User: The target is a bacterial protein with an Activator of Hsp90 ATPase homologue 1/2-like C-terminal domain.

Target sequence: MTRQHSTQPDPKLDLVLERTIDVPPALVWQAWTQPEHIKHWLTPAPWQTVRCDVDLRPGGRFRFVMRSPEGEEHTHDCCYLEIVEGSRLVWTNALLPGFRPAGGGGDVPAFTAVIRIEPHDQGTRYTATAMHGTQAGCRQHSDMGFHDGWGAALDQLVAHARNMQQAS

Starting 76-residue minibinder: MTREEKIERVAKLIYRNMEIRKMIFESLMSRPGLSDEEKEEILERFIEAIEKLFRILKEKLKSDELMDEYLEGYQQ

Here is the predicted structure of the unmutated complex.
């Protein structure tokens, strides 16, 4: 029996970052789900993630605060939707924790993120998909620099995961 | 939402986009081992992104309808 493939991305509504990385899936999962790790990679340097709260369950809080080098803080209060241990993490900024609709007015277009972590040789095939409700939101997120920004964060995740391995 | 409130909101959002683009630029430029060609490319992409954001601002401020269209992405 062949595995069912993921739903194809909609190029008008979805932005996709896909990479093969040389760190094991378990470390990618840990980097995504433990606040002490998230704080090391989530925000492209020289910005910092200065606070991170994780309640890893459907409806649980995913909250983080990014601080600019000038001291400006930006709070993102998000909601987990689906957790498949070690392989898939889904979260959104369109809902507050507890699945309560967010009121809008944020500085980032509304999206749902799907993080897929699949074994590939000794490493990982990593796919991050940001799904939007409108073409306007998708274009705005692209114009904001989704691919370069999420790519820079992924580079930091890989560097952090390598440090986790080097304790061997 | 009044026309003035829309103008202020759209301008604020585009300014935040520029700040995010600056964050990305700083991150990419801080990478070790960049060639002069790579640095020039990173700078060119940043400048093009900022120019596009100014063009979007100018275009969206032309009418309430265009401002409403822009704001749709942040309200849904």
């Amino acid at each position: 029996m062949t595995r069912q493939h993921s739903t194809q991305p909609d190029p008008k509504l979805d932005l996709v970052l896909e990479r093969t990385i040389d760190v094991p899936p378990a470390l990618v999962w840990q980097a995504w789900t433990q606040p002490e790790h998230i704080k090391h990679w989530l925000t492209p340097a020289p910005w910092q993630t200065v606070r991170c709260d994780v309640d890893l369950r459907p409806g649980g809080r995913f909250r983080f605060v990014m601080r600019s080098p000038e001291g400006e803080e930006h709070t993102h209060d998000c909601c987990y939707l689906e957790i498949v241990e070690g392989s898939r993490l889904v979260w959104t900024n369109a809902l507050l924790p507890g699945f309560r609709p967010a009121g809008g007015g944020g500085d980032v277009p509304a999206f749902t993120a799907v993080i897929r972590i699949e074994p590939h040789d000794q490493g990982t095939r990593y796919t991050a998909t940001a799904m939007h409700g409108t073409q306007a939101g998708c274009r705005q997120h692209s114009d904001m620099g989704f691919h370069d920004g999420w790519g820079a964060a992924l580079d930091q995740l890989v560097a952090h995961a390598r440090n986790m391995q080097q304790a061997s | 939402m009044t026309r003035e409130e829309k103008i202020e909101r759209v301008a604020k959002l585009i300014y935040r986009n520029m700040e995010i683009r600056k964050m990305i630029f700083e991150s990419l430029m801080s990478r070790p081992g960049l060639s002069d060609e790579e640095k020039e490319e990173i700078l060119e992409r940043f400048i093009e992104a900022i120019e596009k954001l100014f063009r979007i601002l100018k275009e969206k401020l032309k009418s309430d309808e265009l401002m409403d269209e822009y704001l749709e992405g942040y309200q849904q």

What is the site like?

Model: It includes the target's nonpolar P44–W47 loop, its glycine-rich A102–A110 loop, and a helical surface bearing Q140, M144 and several aspartates. All complexes here are modelled, and all binding outcomes are predicted rather than measured.

User: The first trial changes binder I20, which rests against target M144. Does I to V at position 20 improve binding?

Model: No, predicted binding is neither better nor worse. Valine still reaches M144, so the extra carbon seems dispensable. I20 stays.

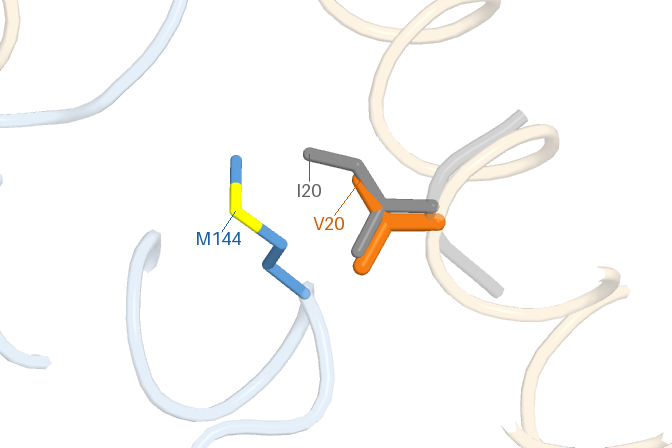
I to V at position 20 beside target M144, with the old side chain gray, the new orange and target residues blue. Only one of the repeated predictions is pictured each time, with dashes for its possible hydrogen bonds; the text goes by what most predictions agree on, which may be fewer bonds.

User: Binder R31 grazes target D155. Verdict on R to G at position 31?

Model: Neutral, as modelled. Glycine makes no lasting contact, suggesting this loop arginine contributes little. R31 stays.

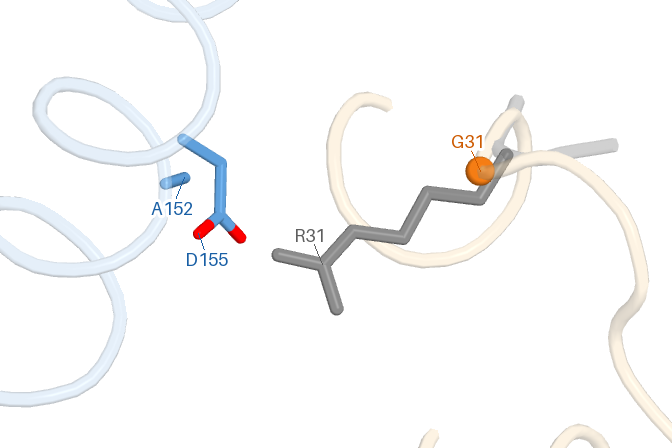
R to G at position 31, near target A152 and D155.

User: Binder Y74 lies against target D107, V108, P109 and Q140. Does Y to W at position 74 leave binding better or worse?

Model: Far worse, by prediction. Tryptophan keeps those neighbours, but binder R9 loses its hydrogen bond to target G106. The larger ring may disturb that loop.

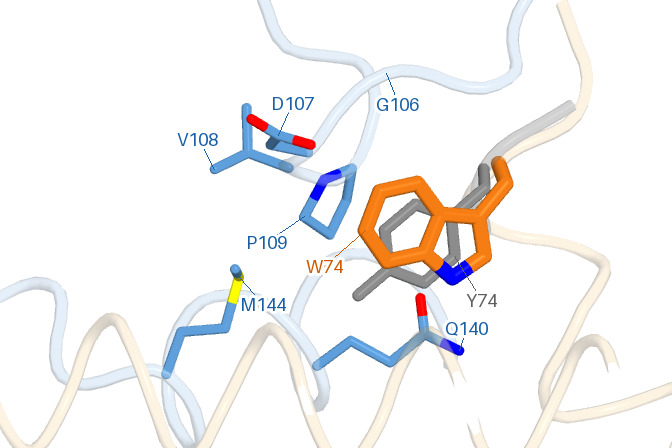
Y to W at position 74, against target D107–P109 and Q140.

User: Binder S27 touches target P44 and hydrogen-bonds to A45's backbone. Tell me whether S to N at position 27 affects binding.

Model: It seems to: predicted binding improves, making this the best design so far. Asparagine keeps both contacts, packs against A45 and hydrogen-bonds to target Q156. Its longer side chain probably helps by bridging loop and helix.

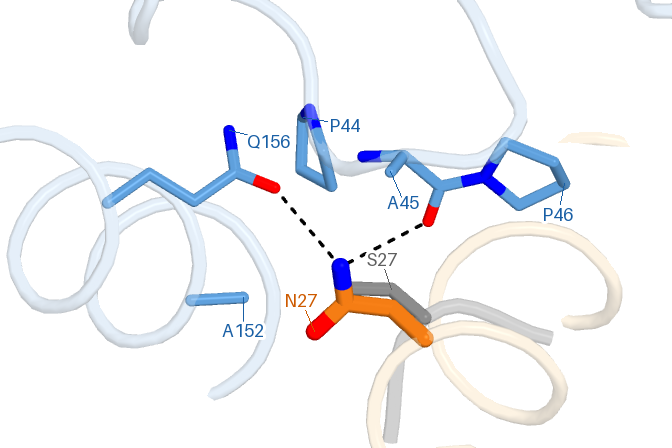
S to N at position 27, near target P44, A45 and Q156.

User: Binder N17 and R21 touch target M144, and R21 hydrogen-bonds to the S142 and D143 backbones. Is N to S at position 17 with R to Y at position 21 an improvement?

Model: No, computed binding is about equal, so neither is kept. Both still touch M144. Tyrosine meets target G145 and hydrogen-bonds to D148, perhaps offsetting the lost backbone bonds.

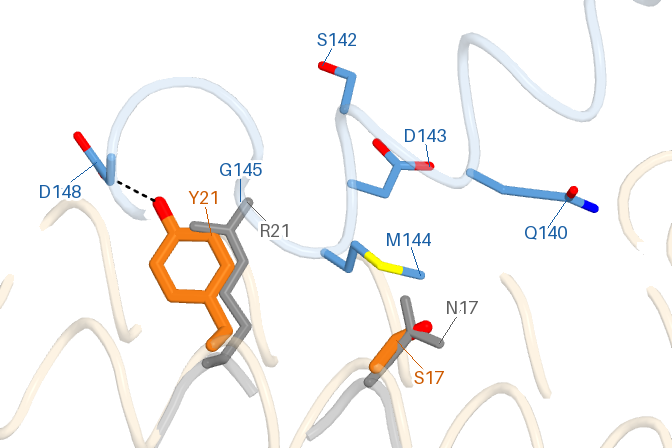
N to S at position 17 and R to Y at position 21, near target M144 and D148.

User: Binder R31 now forms a salt bridge with target D155, while Y74 contacts target D107–P109 and Q140. Verdict on R to K at position 31 with Y to A at position 74?

Model: Strongly detrimental, as predicted. Lysine keeps the bridge, but alanine offers only a backbone hydrogen bond to Q140, and binder R9 and L13 lose loop contacts. Removing the ring is the likelier cause.

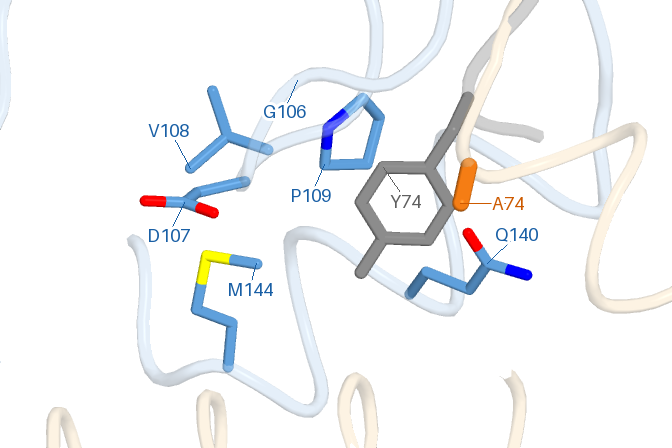
Y to A at position 74, near target D107–P109 and Q140.

User: Binder Y70 packs against and hydrogen-bonds to target Q140, and binder Q75 brushes target A110. Is binding better or worse with Y to E at position 70 and Q to Y at position 75?

Model: Far worse, by prediction. The binder cannot be placed reliably, so contacts offer no explanation.

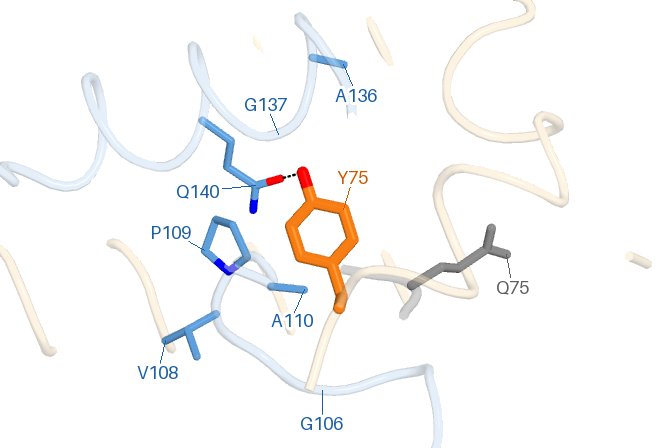
Q to Y at position 75, with target P109, A110 and Q140.

User: Binder G73 skims target P109, A110, T134, G137 and Q140, while binder Y74 covers target D107–P109 and Q140. Do G to I at position 73 and Y to I at position 74 affect binding?

Model: They seem to: modelled binding weakens sharply. I73 meets target A136, I74 retains only Q140, and binder R9 releases target G105 and G106. Branched side chains may fit this corner poorly.

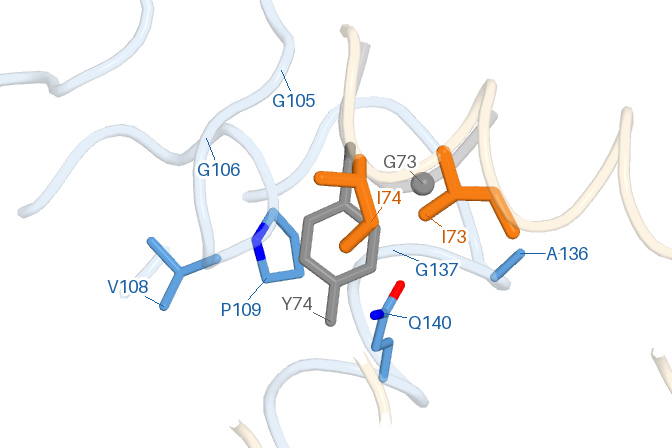
G to I at position 73 and Y to I at position 74, near target P109, A136 and Q140.

User: Binder R45 pairs with target D148, binder E72 currently lacks a stable partner, and Q75 brushes target A110. Do R to K at position 45, E to S at position 72 and Q to L at position 75 improve binding?

Model: Yes, a predicted improvement, and all three carry forward. Lysine keeps the salt bridge, serine grazes target T134 and A136, and leucine nestles against target A94, A102 and A110. Binder G73 gains a backbone hydrogen bond with A110. Covering those nonpolar alanines plausibly helps, though no change is isolated.

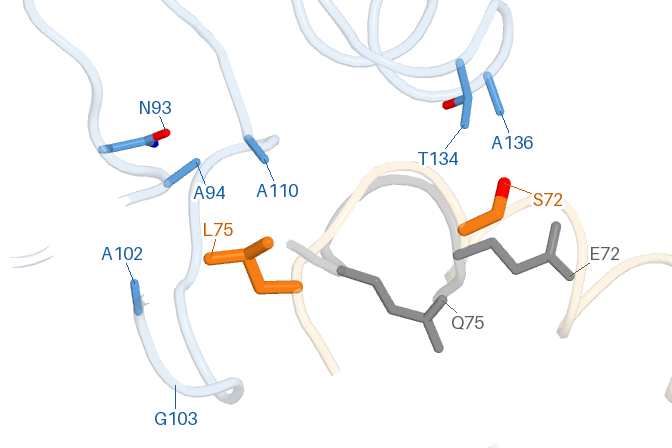
E to S at position 72 and Q to L at position 75, near target A94, A102, A110 and T134.

User: Binder R9 holds target G105 and G106, L53 grazes target D143, and S72 skims target T134 and A136. Verdict on R to S at position 9, L to D at position 53 and S to V at position 72?

Model: Strongly detrimental, as computed. S9 and D53 make no lasting target contact, and V72 only brushes T134. Serine is probably too short to reach the loop, and aspartate may destabilize the binder's second helix.

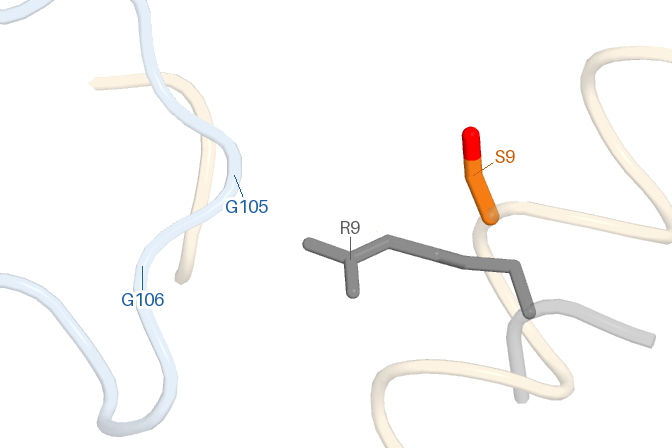
R to S at position 9, near target G105 and G106.

User: Binder N17 touches target M144, N27 links target P44, A45 and Q156, and S72 skims target T134 and A136. Is binding better or worse with N to Q at position 17, N to A at position 27 and S to E at position 72?

Model: Far worse, as modelled. Q17 keeps M144 and binder E72 grazes T134, but alanine retains only P44. Losing asparagine's hydrogen bonds is the likeliest explanation.

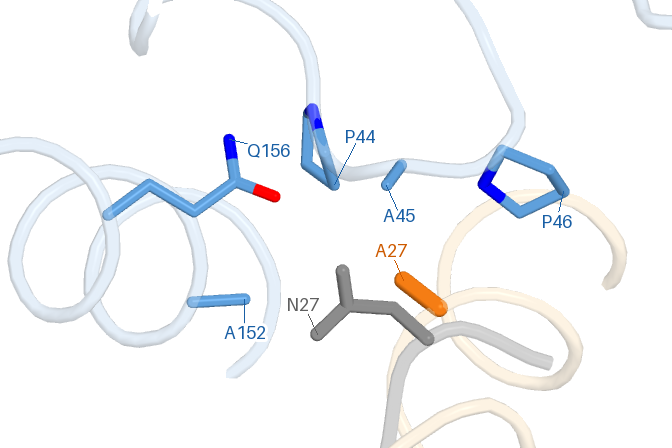
N to A at position 27, near target P44, A45 and Q156.

User: Binder M23 rests on target P44 and W47. Tell me whether M to K at position 23 affects binding.

Model: It seems to: predicted binding weakens. Lysine keeps both contacts and hydrogen-bonds to target T43, but burying a charge beside nonpolar rings probably costs more than that bond returns.

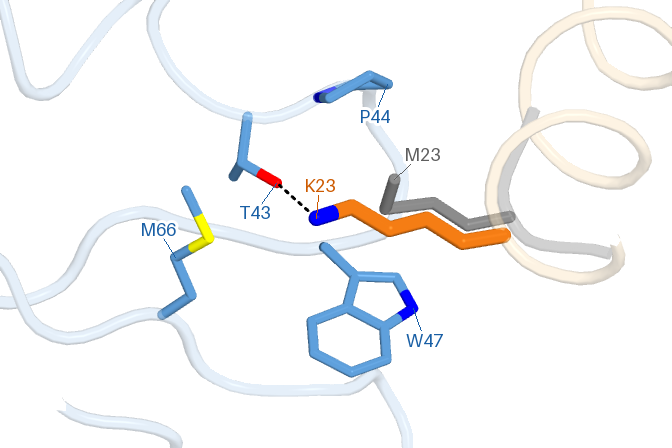
M to K at position 23, beside target T43, P44 and W47.

User: Binder L71 has no regular target contact, L75 covers target A94, A102 and A110, and Q76 shares a backbone hydrogen bond with target G104. Do L to I at position 71, L to M at position 75 and Q to E at position 76 improve binding?

Model: No, a large predicted regression. I71 stays unengaged, methionine misses A102, E76 bonds to target G105 instead, and binder L13 leaves target D107. The tail may sit less snugly.

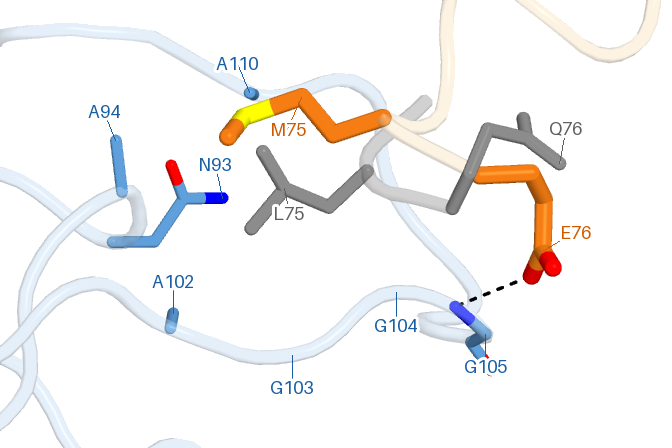
L to M at position 75 and Q to E at position 76, near target A94, A102, G105 and A110.

User: Binder E26 leans on target P46. Verdict on E to K at position 26?

Model: Neutral, by prediction. Lysine also leans on P46, suggesting that charge matters little here. E26 stays.

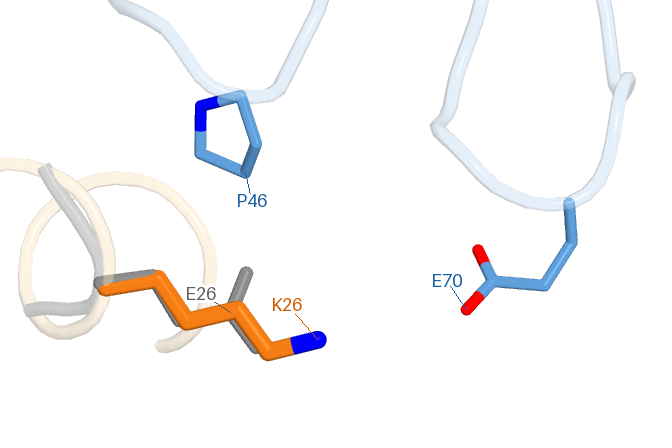
E to K at position 26, near target P46 and E70.

User: Binder R16 touches target H74 and forms a salt bridge with D107, while N17 touches target M144. Do R to F at position 16 and N to Q at position 17 leave binding better or worse than the best design so far?

Model: Better, as modelled, and both are kept. Phenylalanine gives up the bridge but contacts target W47, H74, D107 and M144. Q17 keeps M144, and binder I20 gains W47. A larger hydrophobic cluster probably helps, though glutamine may contribute too.

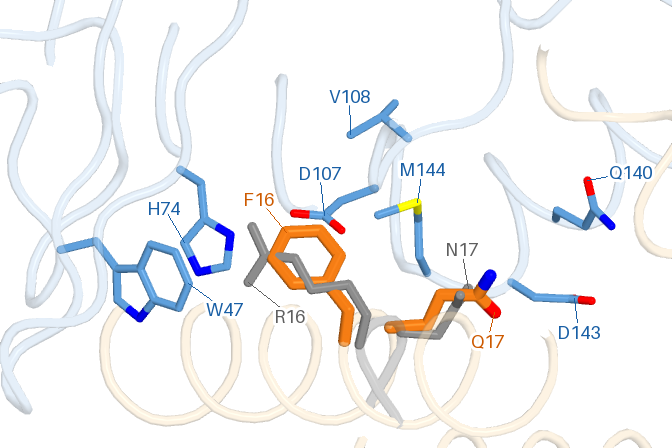
R to F at position 16 and N to Q at position 17, near target W47, H74, D107 and M144.

User: Binder N27 hydrogen-bonds to target A45 and Q156, and L75 covers target A94, A102 and A110. Do N to M at position 27 and L to Y at position 75 affect binding?

Model: They seem to: computed binding weakens greatly. Methionine touches target A152 but loses both bonds, and tyrosine shifts to target G103 and G104, perhaps too bulky for the alanine patch. Either could be responsible.

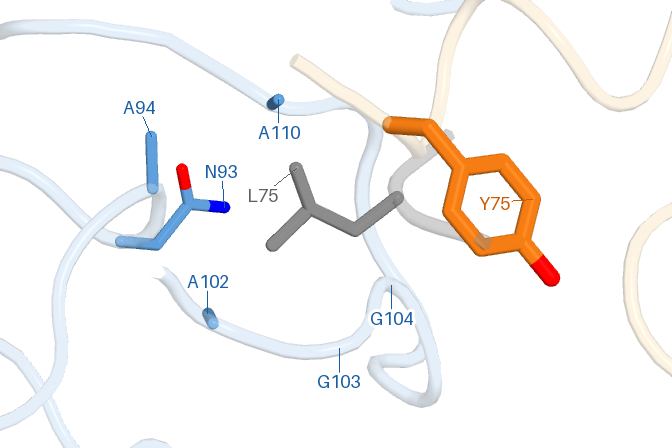
L to Y at position 75, near target A94, A102–G104 and A110.

User: Which design is best overall?

Model: The one carrying F16, Q17, N27, K45, S72 and L75. Its interface is confidently modelled, and it is predicted to bind far better than the start.

Final sequence: MTREEKIERVAKLIYFQMEIRKMIFENLMSRPGLSDEEKEEILEKFIEAIEKLFRILKEKLKSDELMDEYLSGYLQ

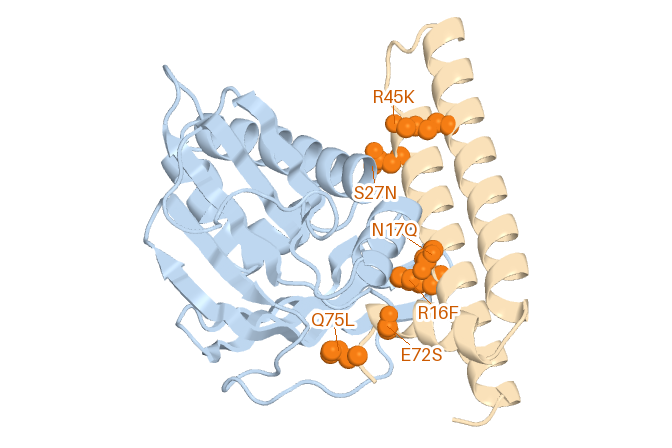
The final complex, with the target pale blue, the binder pale orange and changed side chains as orange spheres.

User: What does this target want from a binder?

Model: The predictions favor nonpolar side chains at binder positions 16, 20, 23 and 24, covering the target around P44, W47, M144 and G149. They favor asparagine at 27 to bridge target A45 and Q156, tyrosine at 74 against target D107–P109, and leucine at 75 on the alanine patch. The best design also keeps R9 on the glycine-rich loop, Y70 on target Q140, G73 beside target A110, and lysines at 45 and 52 opposite target aspartates.

They disfavor a positive charge at binder position 23 and tryptophan at 74. Judging from combined changes, they also disfavor removing the ring at 74, shortening R9, losing N27's hydrogen bonds, or replacing L75 with methionine or tyrosine.